# Minibinder variants against holo-[acyl carrier protein] synthase

The target is holo-[acyl carrier protein] synthase from Mycoplasmopsis.

Target sequence: MFNHNIGLDMTKISRFQELKKSTIIRILSAEEFIEFDELKSDYEKQKFLATRWCIKEAMFKADNAIPAFDKITIIKKQGVYIHSDFMISTTDEDDLIIAVVMKK

Starting binder sequence: GPIARIREFLDKIVALDPSQADVVEEVKKLMRENPDEKVMAAKAKPVLKAAAKKGGPAAKTIAELVQYLVKVEVADDDEDDEFKEMLAQ

Modelled complex:
């Protein structure tokens, strides 16, 4: 088991355009999927997917023992992404999202 | 099979939140009326989505059933090569 305590990932929002439903449910937890399905625009859906993917990839880089992505729920509260085991920060510009996480 | 698994979810939902009994009965009715599992899943999903949005102690379990119904709908449609390719990048 390899654990760095900090992880970083970068992805393009456009990469998440028109993903199959079978892929989406492997990226998102059940709770996240309900939130995702409520989003009004294709761009909001793409950005939601890209952000959660990026955070979860960063989490994996910080801790190779995390659960499968569809068992991880990321909450966004007052502009901040929250998980019980990680501090999370993200930034995005144009088509690019970057996520950094630090294991608590 | 899928029908047995869905019944397990429905039992958990009522156990966690008895106020969802009407929703559970509606889904059971759809199961009886729609022997084609993919058609049944497609019809049950919006009922359960609405219930999950209302919240409550069974909301997580309802969301899990919605996700399971998506899996029933897409069974045999695709290999999941797309997800594996995303991981490889």
């Amino acid at each position: 088991m390899f654990n760095h305590n900090i992880g970083l990932d970068m992805t393009k929002i456009s990469r998440f355009q028109e993903l199959k439903k079978s892929t989406i449910i492997r990226i998102l937890s059940a709770e996240e999927f309900i939130e995702f399905d409520e989003l009004k625009s294709d761009y909001e859906k793409q950005k939601f997917l890209a952000t959660r993917w990026c955070i979860k990839e960063a989490m994996f880089k910080a801790d190779n023992a995390i659960p499968a992505f569809d068992k991880i729920t990321i909450i966004k509260k007052q502009g901040v992404y929250i998980h019980s085991d990680f501090m999370i920060s993200t930034t995005d510009e144009d088509d690019l999202i970057i996520a950094v996480v630090m294991k608590k | 099979g899928p029908i047995a698994r869905i019944r397990e979810f429905l039992d958990k939902i009522v156990a966690l939140d008895p106020s969802q009994a009407d929703v559970v009965e509606e889904v059971k009715k759809l199961m009886r009326e729609n022997p084609d599992e993919k058609v049944m899943a497609a019809k049950a999903k919006p009922v359960l989505k609405a219930a999950a949005k209302k919240g409550g102690p069974a909301a997580k379990t309802i969301a899990e059933l919605v996700q399971y119904l998506v899996k029933v709908e897409v069974a045999d449609d695709d290999e999941d090569d797309e997800f594996k390719e995303m991981l490889a990048q």

All structures and outcomes here are computed from models of the binding interface, and none is measured.

1. If the binder takes on Tyr68Phe/Met86Leu, its engagement with the target will likely be preserved. Neither ring at position 68 makes a lasting contact. In helix 5, Leu86 keeps methionine's backbone hydrogen bond to target Arg15 and its contact with Phe16 and Trp53, but misses Leu19 and Ile27, apparently at little cost. The starting design remains the parent, the best design so far.

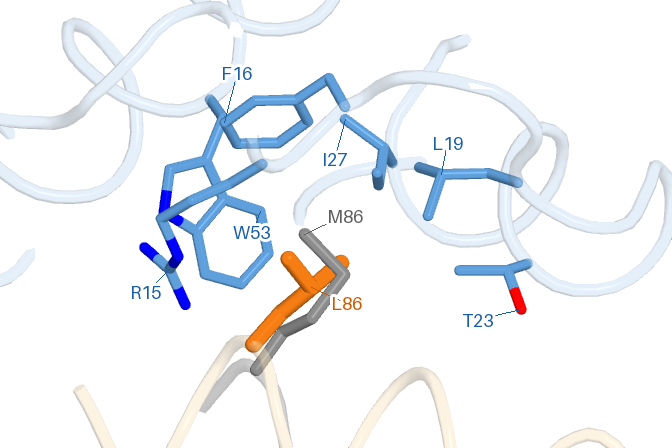
Met86Leu, with the old side chain gray, the new one orange, and target residues including Phe16 and Trp53 blue. Dashes in these pictures mark polar contacts in a single prediction; the text goes by what most predictions agree on, which may be fewer bonds.

2. Compared with the parent, the binder carrying Val70Trp/Met86Gln shows about the same predicted affinity. In helix 4, Trp70 covers target Lys21, Ile25 and Phe33 as valine does. Gln86 hydrogen-bonds to target Arg15 but retains only Trp53 of methionine's nonpolar partners. A new salt bridge from binder Lys71 to target Asp70 may help offset this. The parent stays.

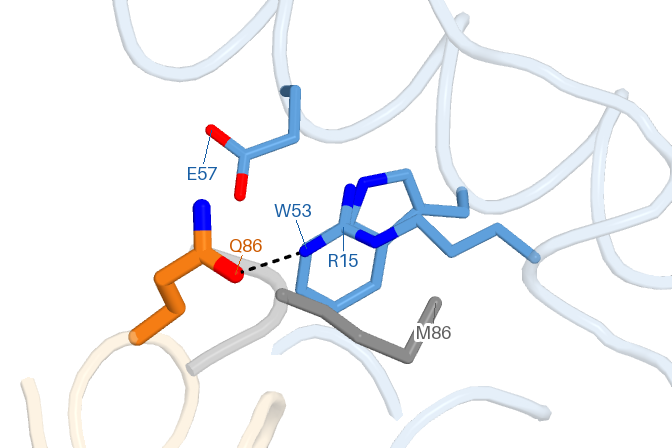
Met86Gln near target Arg15, Trp53 and Glu57, with the old binder overlaid on the new pose.

3. The Glu82Gln variant's engagement likely remains steady. This helix 5 residue stops resting against target Lys20 but still hydrogen-bonds to its backbone and to Thr23, suggesting that these bonds matter more than the charge. The change is not kept.

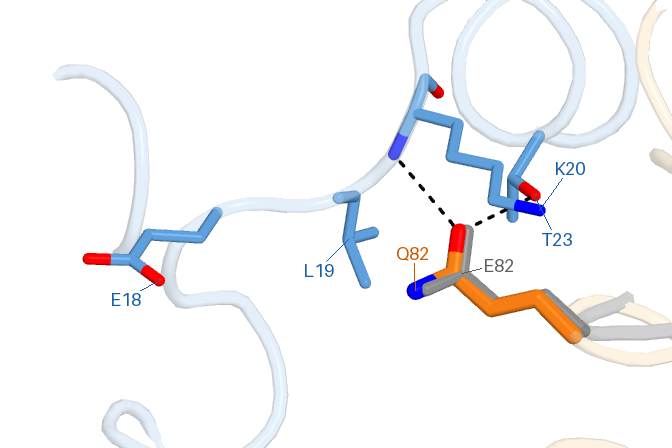
Glu82Gln beside target Leu19, Lys20 and Thr23.

4. With Glu82Tyr, engagement will likely be impaired. The variant cannot be placed reliably, so its contacts are unknown. A bulky ring may fit poorly where glutamate and glutamine both bond to target Lys20 and Thr23. Glu82 stays.

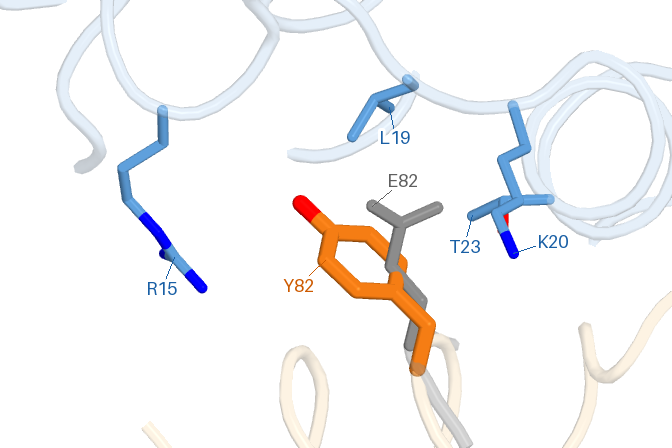
Glu82Tyr beside target Leu19, Lys20 and Thr23.

5. Against the parent, Phe83Tyr shows essentially no change in predicted affinity. Either ring extends from helix 5 onto target Thr23, Arg26 and Ile27, so the hydroxyl seems tolerated without adding anything. Phe83 is retained.

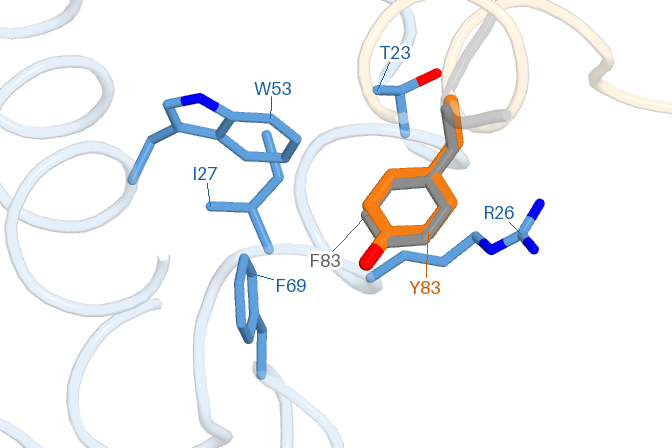
Phe83Tyr among target Thr23, Arg26 and Ile27.

6. The Phe83Val variant's engagement likely fades, and the parent stands. Its modelled position is uncertain, but short, branched valine probably cannot span target Thr23, Arg26 and Ile27 as both aromatic rings do.

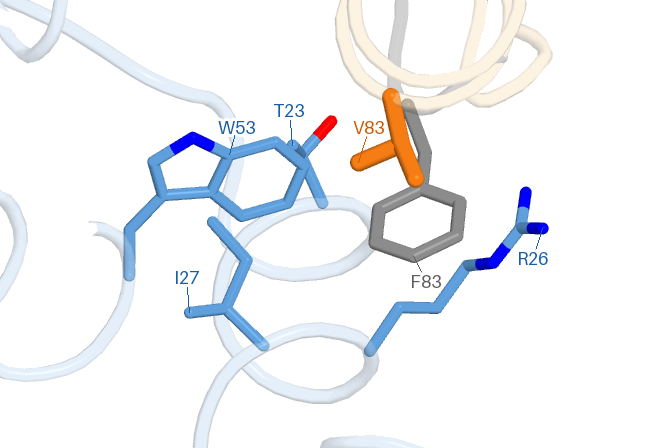
Phe83Val among target Thr23, Arg26 and Ile27.

7. If the binder takes on Val74Thr/Leu87Lys, engagement will likely be enhanced. Position 74 in helix 4 only grazes target Ser22 either way. In helix 5, Lys87 preserves leucine's contact with target Trp53 and adds a salt bridge to Glu57. Lysine's hydrocarbon stem and charged tip plausibly suit this pair, though neither change is tested alone. This variant becomes the parent.

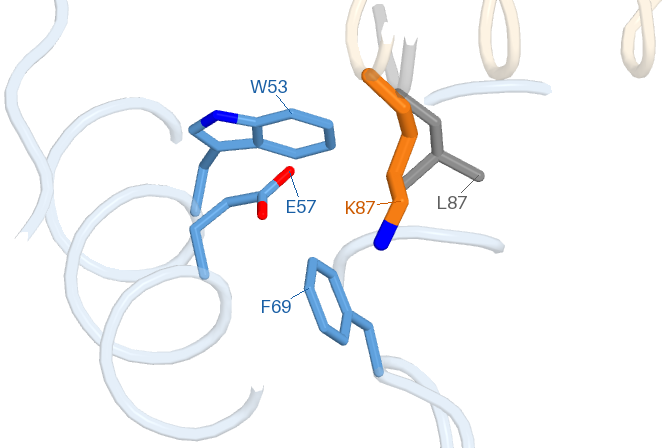
Leu87Lys with target Trp53, Glu57 and Phe69.

8. Relative to the parent, Val70Ile/Lys71Arg shows a gain in predicted affinity. Ile70 keeps valine's target partners Lys21, Ile25 and Phe33. Arg71 still lies against target Ile25 and adds a salt bridge to Asp70, while binder Thr74 settles onto target Ser22. Fuller packing and charge pairing could each contribute, and both changes carry forward.

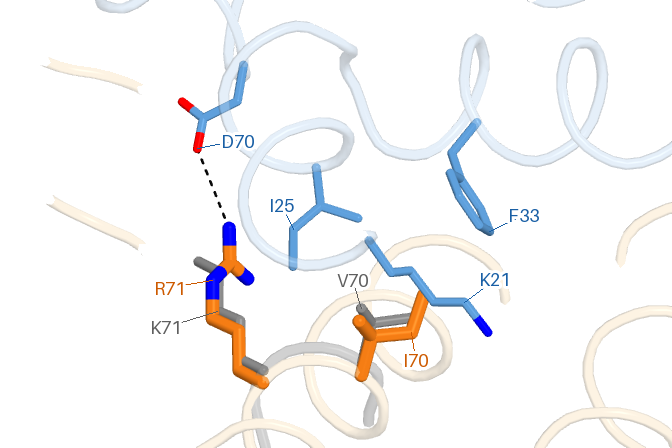
Val70Ile/Lys71Arg with target Lys21, Ile25, Phe33 and Asp70.

9. The Lys60Asn/Glu82Ser variant's engagement likely fades sharply, and no dependable arrangement emerges. In the parent, Lys60 of helix 4 meets target Glu31, and binder Glu82 bonds to target Lys20 and Thr23. The shorter replacements may not reach, but their effects cannot be separated. Neither is kept.

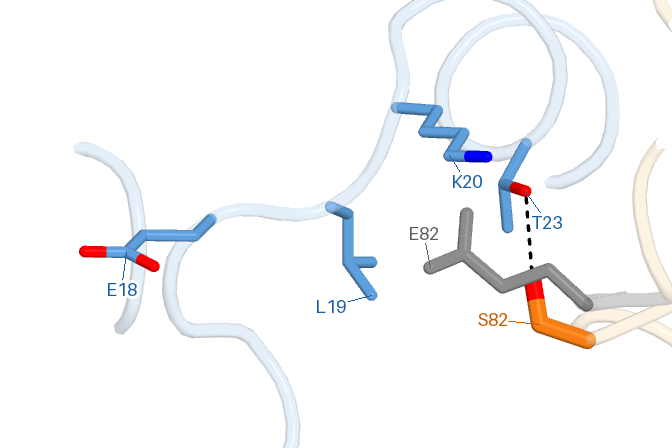
Glu82Ser beside target Leu19, Lys20 and Thr23.

10. With Glu64Gly, engagement will likely be severely impaired. Either residue only brushes target Ala30, so direct contact does not explain the drop. Glycine may destabilize helix 4, consistent with binder Val66 and Gln67 losing their packing against target Phe33 and Ile25, respectively. Glu64 stays.

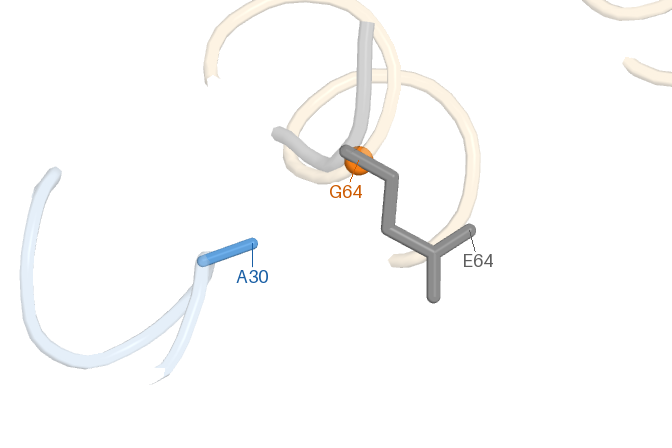
Glu64Gly near target Ala30.

11. Compared with the parent, Ala52Ser/Met86Gln shows a large loss of predicted affinity, and its placement is unresolved. The parent's Ala52, in helix 3, touches target Ile34, while its Met86 covers target Phe16, Leu19 and Trp53. Both changes make nonpolar contacts polar. Tolerance of Gln86 in trial 2 casts suspicion on Ser52, but the backgrounds differ. The parent stands.

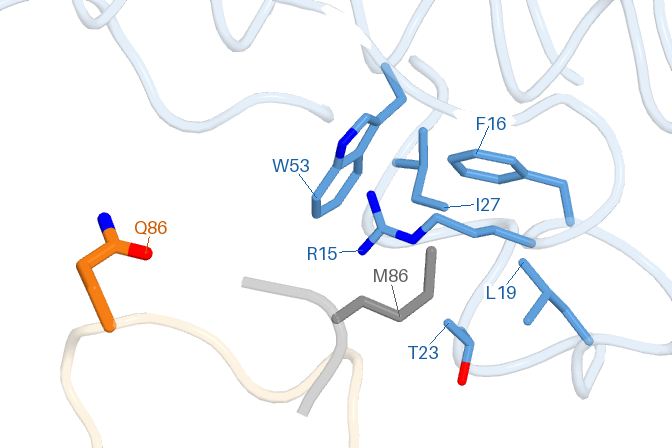
Met86Gln near target Phe16, Leu19 and Trp53, with the variant overlaid on the parent's pose.

12. The Lys53Asn/Gln67Phe variant's engagement likely weakens greatly. Asn53 in helix 3 keeps contact with target Glu38 and adds a hydrogen bond. Phe67 in helix 4 spreads beyond target Ile25 and Ala30 to Leu28, Ser29 and Phe33, but forfeits glutamine's bond to the Leu28 backbone. Binder Val66 also leaves target Phe33. Covering an unpaired backbone group may be costly, though neither change is isolated. Both are dropped.

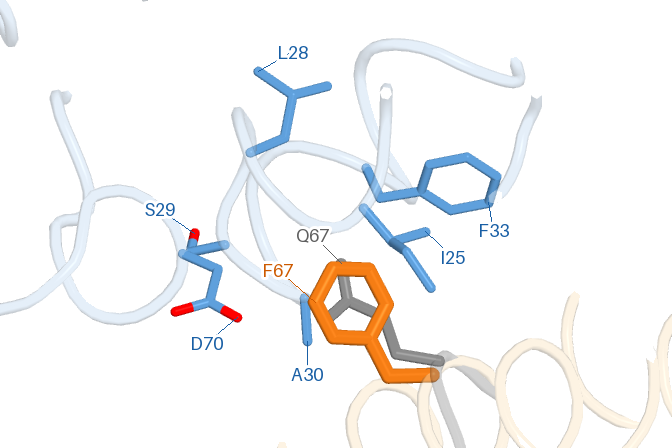
Gln67Phe among target Ile25, Leu28, Ala30 and Phe33.

13. If the binder takes on Ala59Phe, engagement will likely be enhanced. Alanine at this helix 4 position has no consistent partner, whereas phenylalanine reaches target Glu31 and Ile34, probably burying more nonpolar surface. This variant becomes the parent.

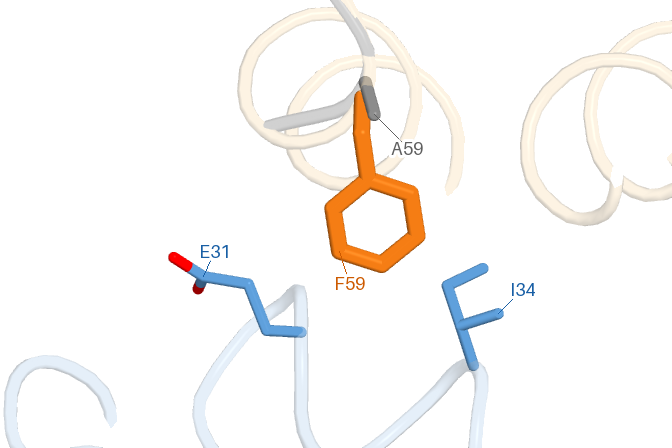
Ala59Phe with target Glu31 and Ile34.

14. Against the parent, Gln67Trp/Asp80Tyr shows a steep loss of predicted affinity and yields no trustworthy bound structure. The changes remove the amide that bonds to the target's Leu28 backbone and the helix 5 carboxylate that pairs with target Arg26. Either loss, or the added bulk, could be responsible. Neither is kept.

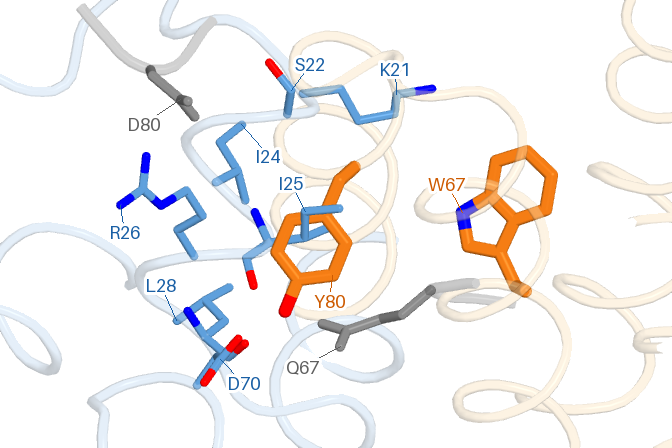
Gln67Trp/Asp80Tyr near target Ile25, Arg26 and Leu28, with the variant overlaid on the parent's pose.

15. The Asp80Leu/Glu82Thr variant's engagement likely fades sharply. Leu80 cannot form aspartate's salt bridge with target Arg26, and Thr82 touches target Thr23 without glutamate's hydrogen bonds. The binder shifts, and its Val66, Gln67 and Phe83 lose contacts too, suggesting that the acidic pair helps hold it in register. The parent stays.

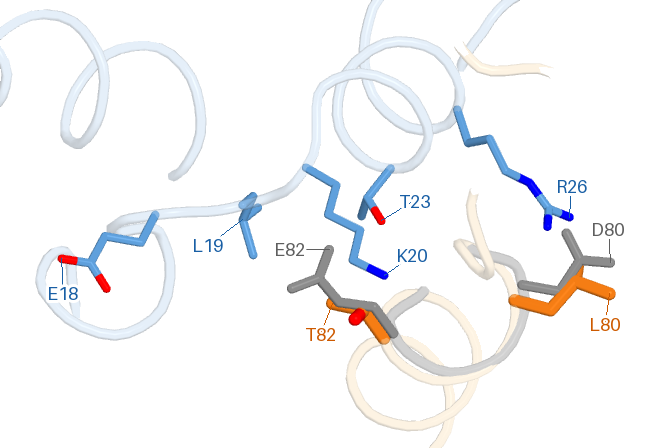
Asp80Leu/Glu82Thr with target Lys20, Thr23 and Arg26.

16. With Val66Ala/Phe83Tyr, engagement will likely be impaired. Ala66 in helix 4 falls short of target Phe33 and Ile34, which valine reaches, while Tyr83 keeps phenylalanine's partners. Since Phe83Tyr alone is neutral on an earlier parent, lost packing at position 66 is the likelier cause. Both are dropped.

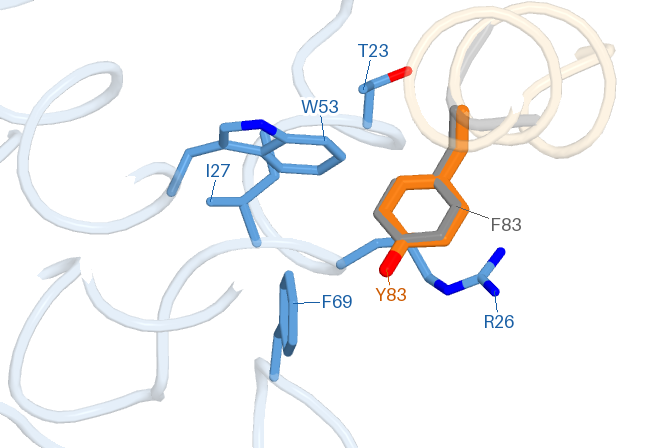
Phe83Tyr among target Thr23, Arg26, Ile27 and Trp53.

17. Compared with the parent, Lys45Gln shows a gain in predicted affinity. Lysine in helix 3 puts a positive charge near target Lys21, whereas glutamine hydrogen-bonds to it, and binder Glu73 gains a salt bridge to the same lysine. Replacing repulsion with attraction apparently outweighs binder Gln67 losing its hold on target Ile25 and Leu28. The change is kept.

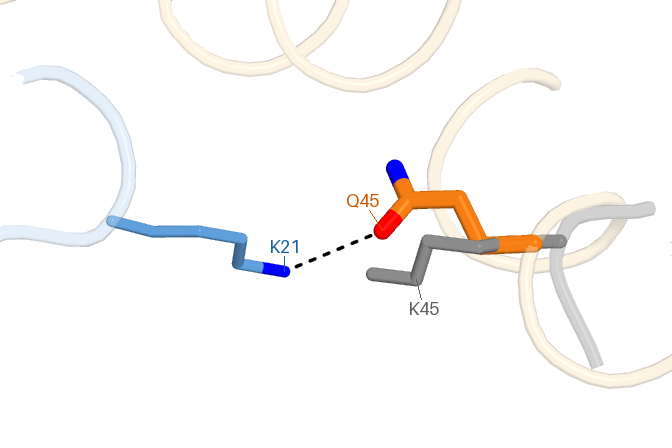
Lys45Gln beside target Lys21.

The best design overall carries Lys45Gln/Ala59Phe/Val70Ile/Lys71Arg/Val74Thr/Leu87Lys. It is predicted to engage far better than the start, with a confidently modelled interface.

Final binder sequence: GPIARIREFLDKIVALDPSQADVVEEVKKLMRENPDEKVMAAKAQPVLKAAAKKGGPAFKTIAELVQYLIRVETADDDEDDEFKEMKAQ

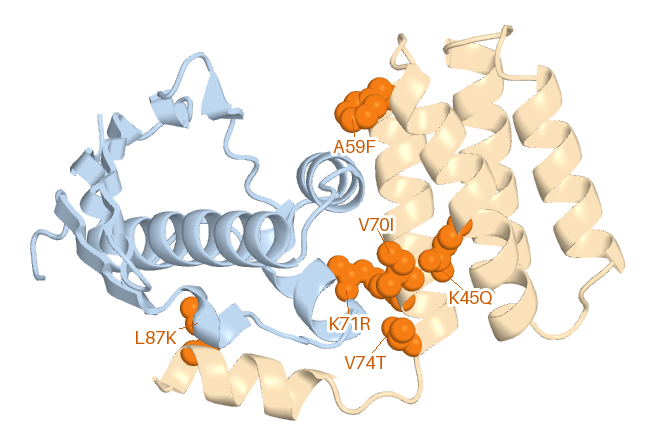
The final complex, with the target pale blue, the binder pale orange, and side chains that differ from the start as orange spheres.

The predictions favor nonpolar cover for target Ile25, Phe33 and Ile34, supplied by binder Ala52, Phe59, Ala63, Val66 and Ile70. On helix 5, they favor an aromatic ring at 83 and accept methionine or leucine at 86 against target Phe16 and Trp53. Around these patches they favor complementary polar groups: a neutral amide at binder position 45 for target Lys21, arginine at 71 for target Asp70, aspartate at 80 for target Arg26, and lysine at 87 for target Glu57, although the last three rest on paired changes. Binder position 82 does best with glutamate or glutamine, bonding to target Thr23 and the Lys20 backbone.

On the binder, the predictions argue against positive charge at 45, glycine at 64, tyrosine at 82 and valine at 83. Less certainly, because other changes accompany them, they also disfavor serine at 52, alanine at 66, aromatic rings at 67 and short side chains at 82.